Student: The target is a DUF3558 domain-containing protein from Nocardia: MKHWRRTQDRVRGLRSSTVSALLVLGAVTGCGVEEAGQAGAEPMFGGLTDSCAQVAAPAMSAIRAYTGALFSDAVEFEDESSGLSSPEKPVKVCTAEYQRVEPWSAGEPLHRTITLSFSLRLGDDAVEATERHFDRALDDTKGSAATGLGDESFVSWGAPDDTALNAFRKSNVFVSAAVFGSNMSDREGISGPRAGRSEVEPGARAIAEALAADLGAVLASN

The starting minibinder is: MSFEERRERRREARNFLREIAKDELKDMSLEEFKEYIKDYVGDDKEIFYQAIFLYFIYKLEEED

Modelled complex:
């Protein structure tokens, strides 16, 4: 039946990794620069929906366009954020799996997984905390800074394994869209190679753009 | 096994990993986690990649 549900497995002794907080130091020349008078931006957002359907809604047109023949109205975004969220840090992680097996043709898309993530910070220094989260995510993905989404954004390919990710920060929220998947092998019913960068990056980009264009559908303003 | 049954197995596997990742796996590196789950992959490698990504997201959401 469910053979991997072995609750009795013991994990071998593990060594804690040291995680260094990346201190973001702006390269500010203090001399000769007139400051506009902001001592930290006011957070824009005060709440995050508890519904993955609402999280996905701004991006559904982009998802349908990207997934094409894989798309199905029966697929729901599943909430995988249990235990991550707290009153001070609302989090939503929403995953959908799109697949099509007929007709079978080697090299055609078999499977795409899409994950949407919103991480909101509340409380003191919420914008700064979100900036640190962004910097850590950029570093951990070995991503490349990009422009055009939110206050700052990045793209990455590869981490953790053949995944395209587009992410951005807007004020006190961090948002990401990730796409990965596989194509059909020459043996019907058997997964083939991983979908390559060019097959998943456009989806991650289009989905992130759609999320950035309608944050108000997912987030409540302060 | 049908693809519908495989999708349900993947969902169950993700739920299982979510339930234990916070308490038992939080001190693992990503490479250690990959080794941990290799025996659960079977002939459905999509479980492997979905689990790796979820674990990766969980690590990103952790407070230092």

Tutor: Every structure here is computed, and every verdict on binding comes from a predicted score, not a measurement.

Student: What happens with binder Glu12 to Asp and Arg14 to Pro, in helix 1?

Tutor: The design is inferior by the score. Position 12 has no steady contact either way, but Arg14 forms salt bridges with target Glu80 and Glu97, whereas proline only grazes Glu80. Losing the charge probably hurts, and proline may also strain the helix. The starting design remains the template, the one we build on.

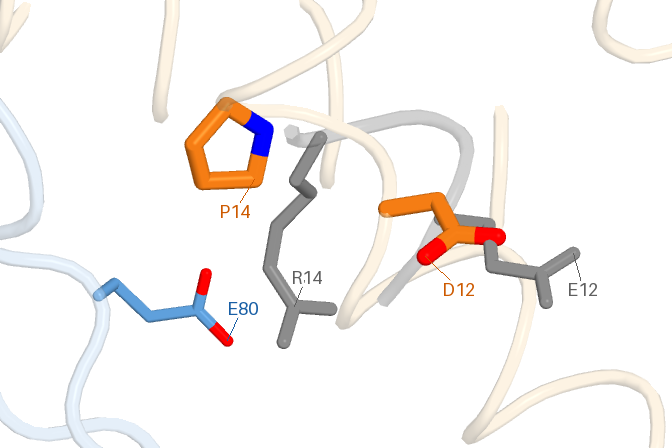
Arg14 to Pro and Glu12 to Asp with target Glu80, showing old side chains in gray, new ones in orange and target residues in blue. Throughout, dashed lines are the polar contacts of just the one model drawn; some don't hold up in repeat predictions, and the text doesn't count them.

Student: And Gln50 to Tyr with Glu61 to Gln, in helix 3?

Tutor: The predicted effect is strongly negative. Tyrosine loses Gln50's hydrogen bonds to target Glu97 and Thr113. Gln61 keeps a backbone hydrogen bond to target Lys89 but, being neutral, gives up the salt bridge. The binder shifts, and either replacement could be responsible.

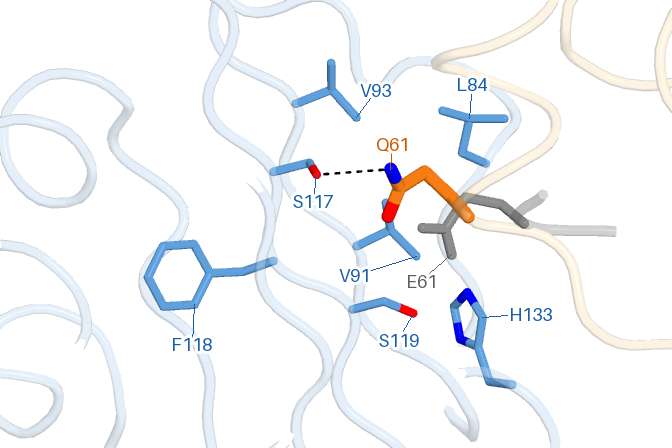
Glu61 to Gln near target Val91, Ser119 and His133.

Student: What about Tyr49 to Asp and Phe53 to His, in the same helix?

Tutor: That pair is computed to be unfavorable. Aspartate forms a salt bridge with target Arg194 but abandons tyrosine's contact with target Asp161 and Phe180. Histidine exchanges much of Phe53's broad packing for a hydrogen bond to target Thr115.

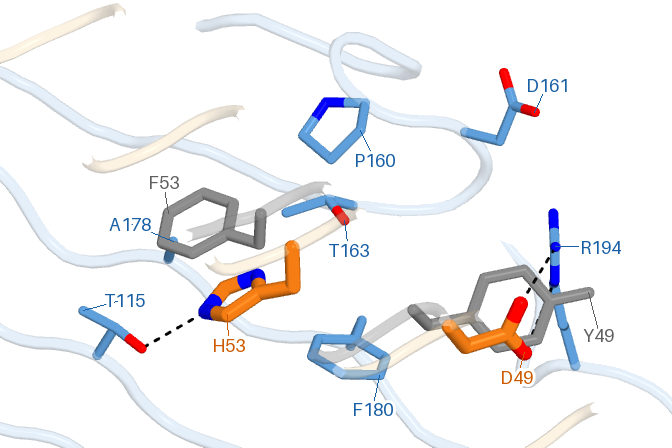
Phe53 to His and Tyr49 to Asp beside target Thr115, Phe180 and Arg194.

Student: How about Phe53 to Asn, Tyr58 to Leu and Glu62 to Leu, also in helix 3?

Tutor: This design is superior by the score and becomes the template. Asn53 covers less surface than phenylalanine but hydrogen-bonds to target Thr115. Positions 58 and 62 lose hydrogen bonds to target Glu80 and Arg136, respectively, and both leucines lie against target Leu84, a plausible hydrophobic match. No single replacement can take the credit.

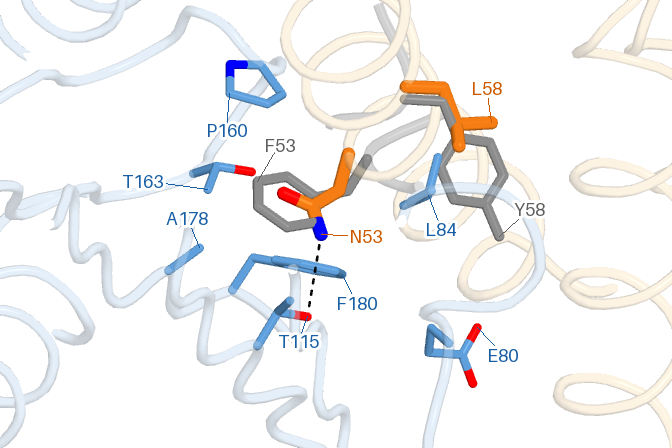
Phe53 to Asn and Tyr58 to Leu with target Leu84, Thr115 and Phe180.

Student: What follows from Tyr49 to Phe, Leu60 to Met and Glu61 to Asn?

Tutor: A large negative effect is predicted. Without its hydroxyl, residue 49 loses a hydrogen bond to target Asp162. Met60 still touches target Ala137 but leaves Arg136, while the short, neutral Asn61 loses the salt bridge to target Lys89. The binder also moves.

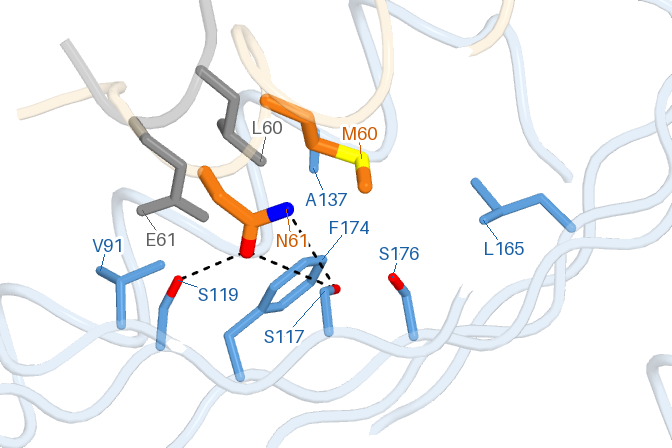
Glu61 to Asn and Leu60 to Met among target Ser117, Ser119 and Ala137.

Student: And Arg14 to Gln, Phe56 to Trp and Glu61 to Pro?

Tutor: The design is far inferior by the score. Trp56 keeps phenylalanine's neighbors and adds target Asp140. However, Gln14 offers target Glu80 a hydrogen bond in place of charge pairing, and Pro61 cannot form the salt bridge to target Lys89. Those losses may explain the altered pose.

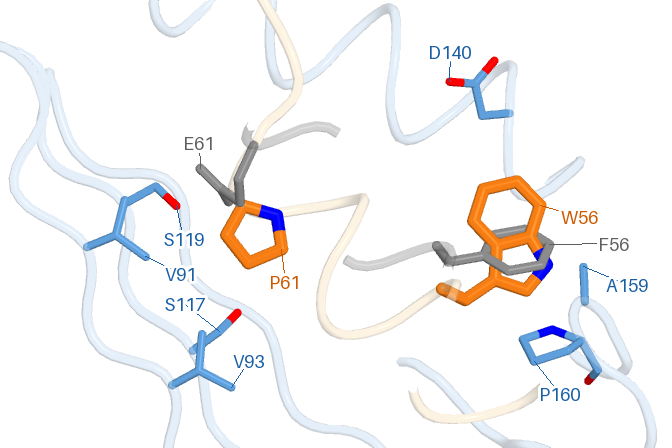
Glu61 to Pro and Phe56 to Trp near target Val91, Asp140 and Pro160.

Student: What about Arg14 to Tyr and Arg18 to Tyr, in helix 1?

Tutor: They are computed to be unfavorable. Both arginines pair with target Glu80. In the shifted complex, Tyr14 hydrogen-bonds to the target backbone and Tyr18 rests against target Gly83. This acidic patch seems to prefer positive charge.

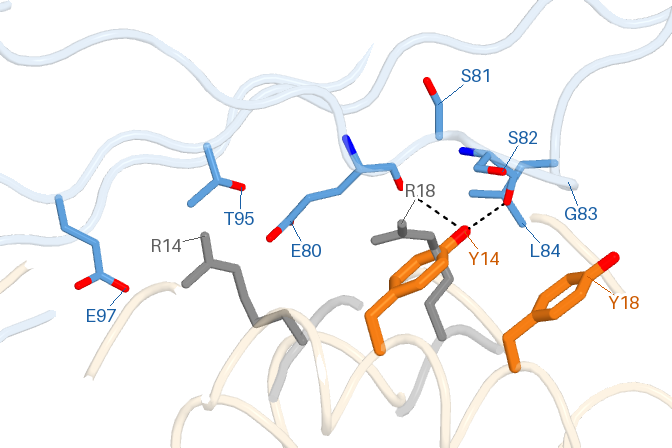
Arg14 to Tyr and Arg18 to Tyr beside target Glu80, Ser82 and Gly83.

Student: How do Tyr49 to Asp and Glu61 to Met fare?

Tutor: The predicted effect is negative. Of tyrosine's target partners, Asp49 keeps only Arg194. Methionine reaches target Val93, Phe118 and Phe174 as the binder repositions, but leaves Lys89. The new hydrophobic contact apparently does not repay the combined losses.

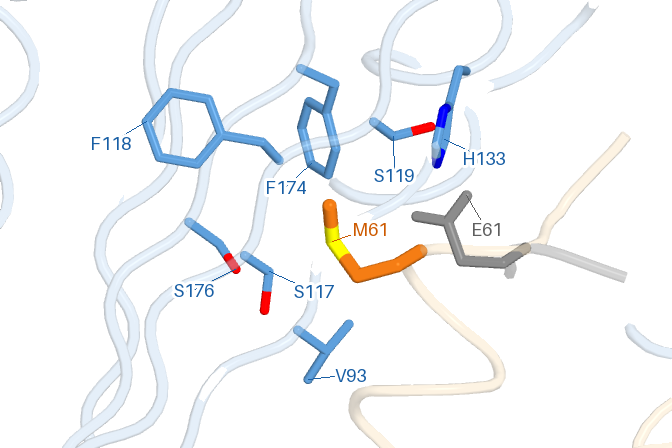
Glu61 to Met among target Val93, Phe118 and Phe174.

Student: And Asn15 to Lys in helix 1, with Lys45 to Arg in helix 3?

Tutor: The predicted effect is positive, so both join the template. Position 15 has no steady contact before or after. Lys45 has none either, but arginine's guanidinium group suits hydrogen bonding, and Arg45 engages target Ser191 and the backbone of Gly192. That may outweigh repulsion from nearby target Arg194, though Lys15 could contribute too.

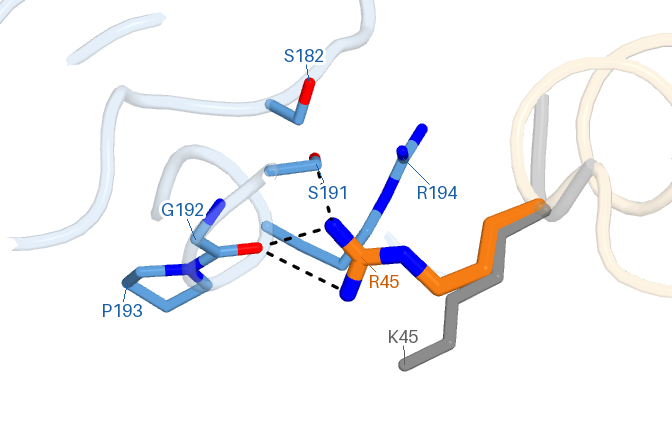
Lys45 to Arg beside target Ser191, Gly192 and Arg194.

Student: What of Asp23 to Ser, Ser29 to Thr and Glu61 to Met?

Tutor: By the score, this is inferior to the new template. Position 23, in helix 1, and position 29, in a loop, make no lasting contact. Met61 again trades the salt bridge to target Lys89 for hydrophobic neighbors in a shifted pose, making it the likeliest cause.

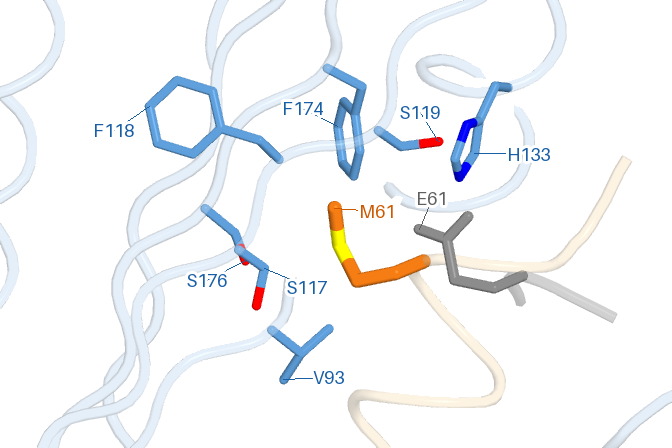
Glu61 to Met near target Ser119, His133 and Phe174.

Student: Suppose Arg18 to Ala and Glu46 to Leu accompany Glu61 to Met?

Tutor: The combination is computed to be unfavorable. Alanine loses the salt bridge to target Glu80. Leu46, in helix 3, still touches target His111 but lacks glutamate's polar links to target His111, Ser182 and Arg194. Met61 makes the same trade as before.

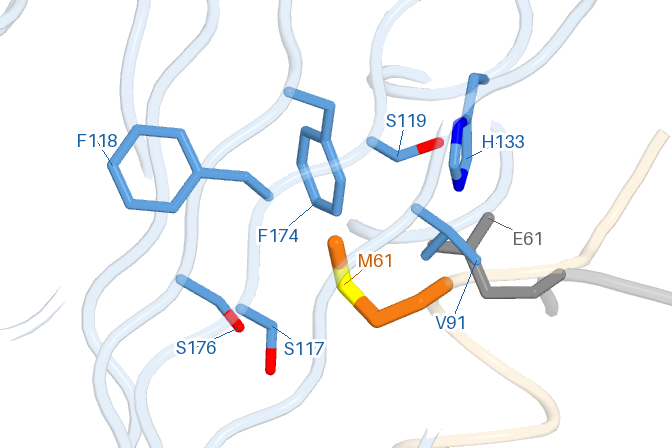
Glu61 to Met with target Ser117, Phe118 and Phe174.

Student: And Arg18 to Ala and Glu46 to Leu with Ile52 to Val?

Tutor: That design is far inferior by the score. The same polar links vanish at 18 and 46, although Leu46 now also meets target Phe180. Valine touches target Pro160 just as isoleucine does, so the contacts don't clearly explain the larger drop.

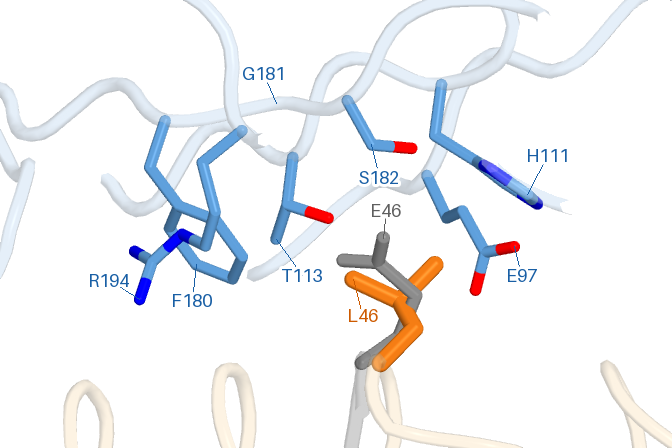
Glu46 to Leu among target His111, Phe180, Ser182 and Arg194.

Student: What does Tyr49 to Asp do alongside Ile52 to Val?

Tutor: Their predicted effect is negative. Val52 stays against target Pro160, while Asp49 pairs with target Arg194 but loses Asp161, Asp162 and Phe180, and the binder shifts. A small acid seems a poor substitute for a broad ring beside that acidic loop.

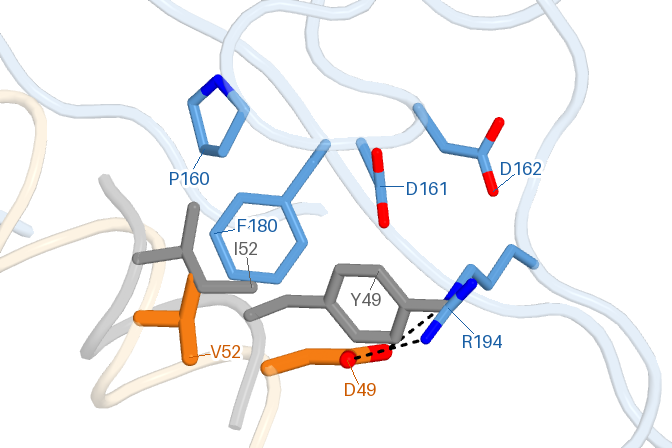
Tyr49 to Asp and Ile52 to Val near target Pro160, Asp162 and Arg194.

Student: How about Tyr40 to Glu, in helix 2, with Glu61 to Met?

Tutor: It is inferior by the score. Neither residue at 40 holds a steady contact. Suspicion falls again on Met61, which forfeits the salt bridge to target Lys89 and the hydrogen bond to target His133.

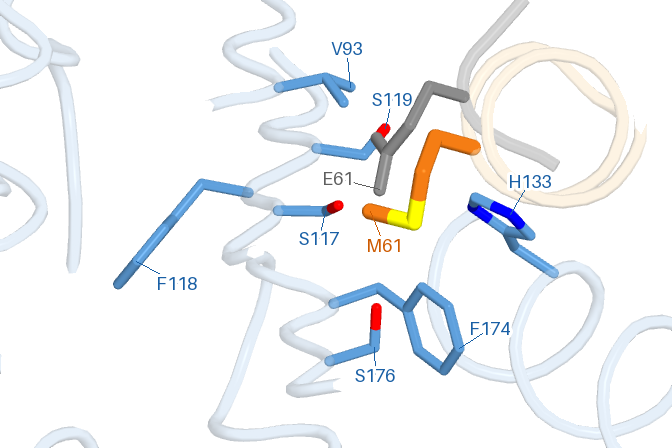
Glu61 to Met beside target Val93, Ser119 and His133.

Student: And Glu46 to Gln with Gln50 to Ala?

Tutor: These are computed to be strongly unfavorable. Gln46 keeps glutamate's size, yet loses the salt bridge to target Arg194 and the hydrogen bonds to target His111 and Ser182. Alanine has no polar side chain for target Glu97 and Thr113. Both losses may matter.

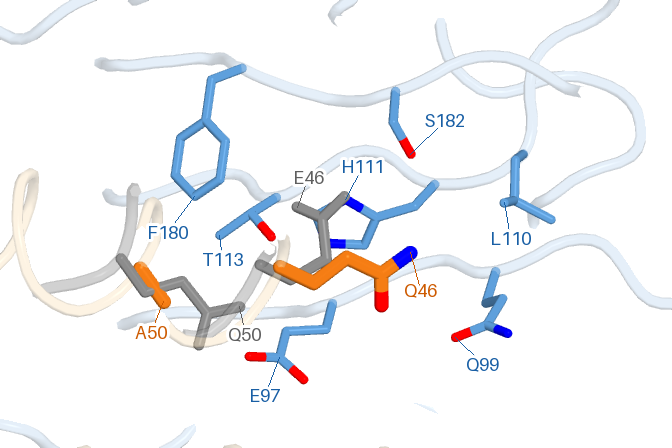
Glu46 to Gln and Gln50 to Ala with target Glu97, His111, Thr113 and Ser182.

Student: What about Arg7 to His, Tyr49 to Asp and Phe56 to Ile?

Tutor: The predicted effect is negative. His7, in helix 1, adds hydrogen bonds to target Glu78 and Glu97, where arginine simply touches Glu97. But Asp49 lets go of target Asp161 and Asp162, and Ile56 retains only target Pro160 from phenylalanine's wider footprint.

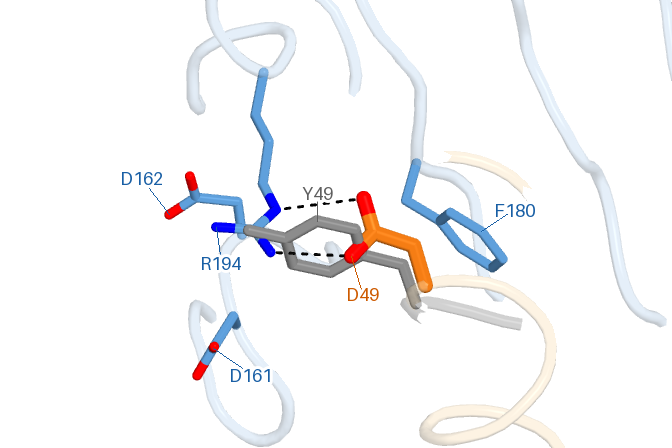
Tyr49 to Asp near target Asp161, Asp162, Phe180 and Arg194.

Student: Which design stands best overall?

Tutor: The template carrying Asn15 to Lys, Lys45 to Arg, Phe53 to Asn, Tyr58 to Leu and Glu62 to Leu is far superior to the start by the score, with a confidently predicted interface: MSFEERRERRREARKFLREIAKDELKDMSLEEFKEYIKDYVGDDREIFYQAINLYFILKLELED

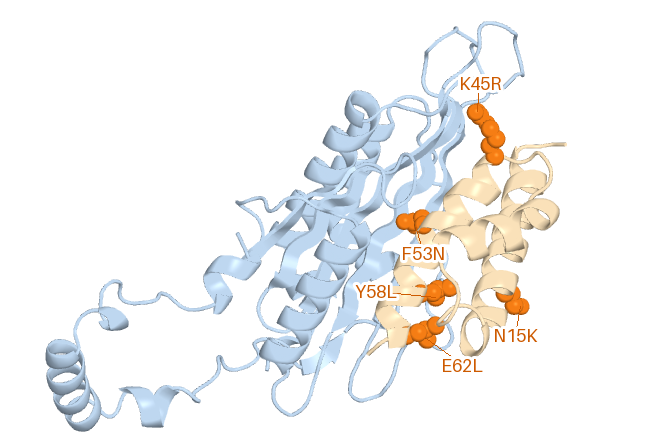
The final complex, with the target pale blue, the binder pale orange and side chains that differ from the start as orange spheres.

Student: So what does this target want from a binder?

Tutor: Because replacements come in groups, individual roles are inferences. In helix 1, the predictions favor arginines at 14 and 18, facing the target's acidic patch around Glu80. In helix 3, they favor glutamates at 46 and 61 for target Arg194 and Lys89, Gln50 for hydrogen bonds to target Glu97 and Thr113, and the rings of Tyr49 and Phe56 along the target loop around Pro160. They also support hydrogen-bonding side chains at 45 and 53, and leucines against target Leu84. They disfavor proline in these helices, aspartate at 49, and surrendering the charged or polar anchors, even for extra hydrophobic contact.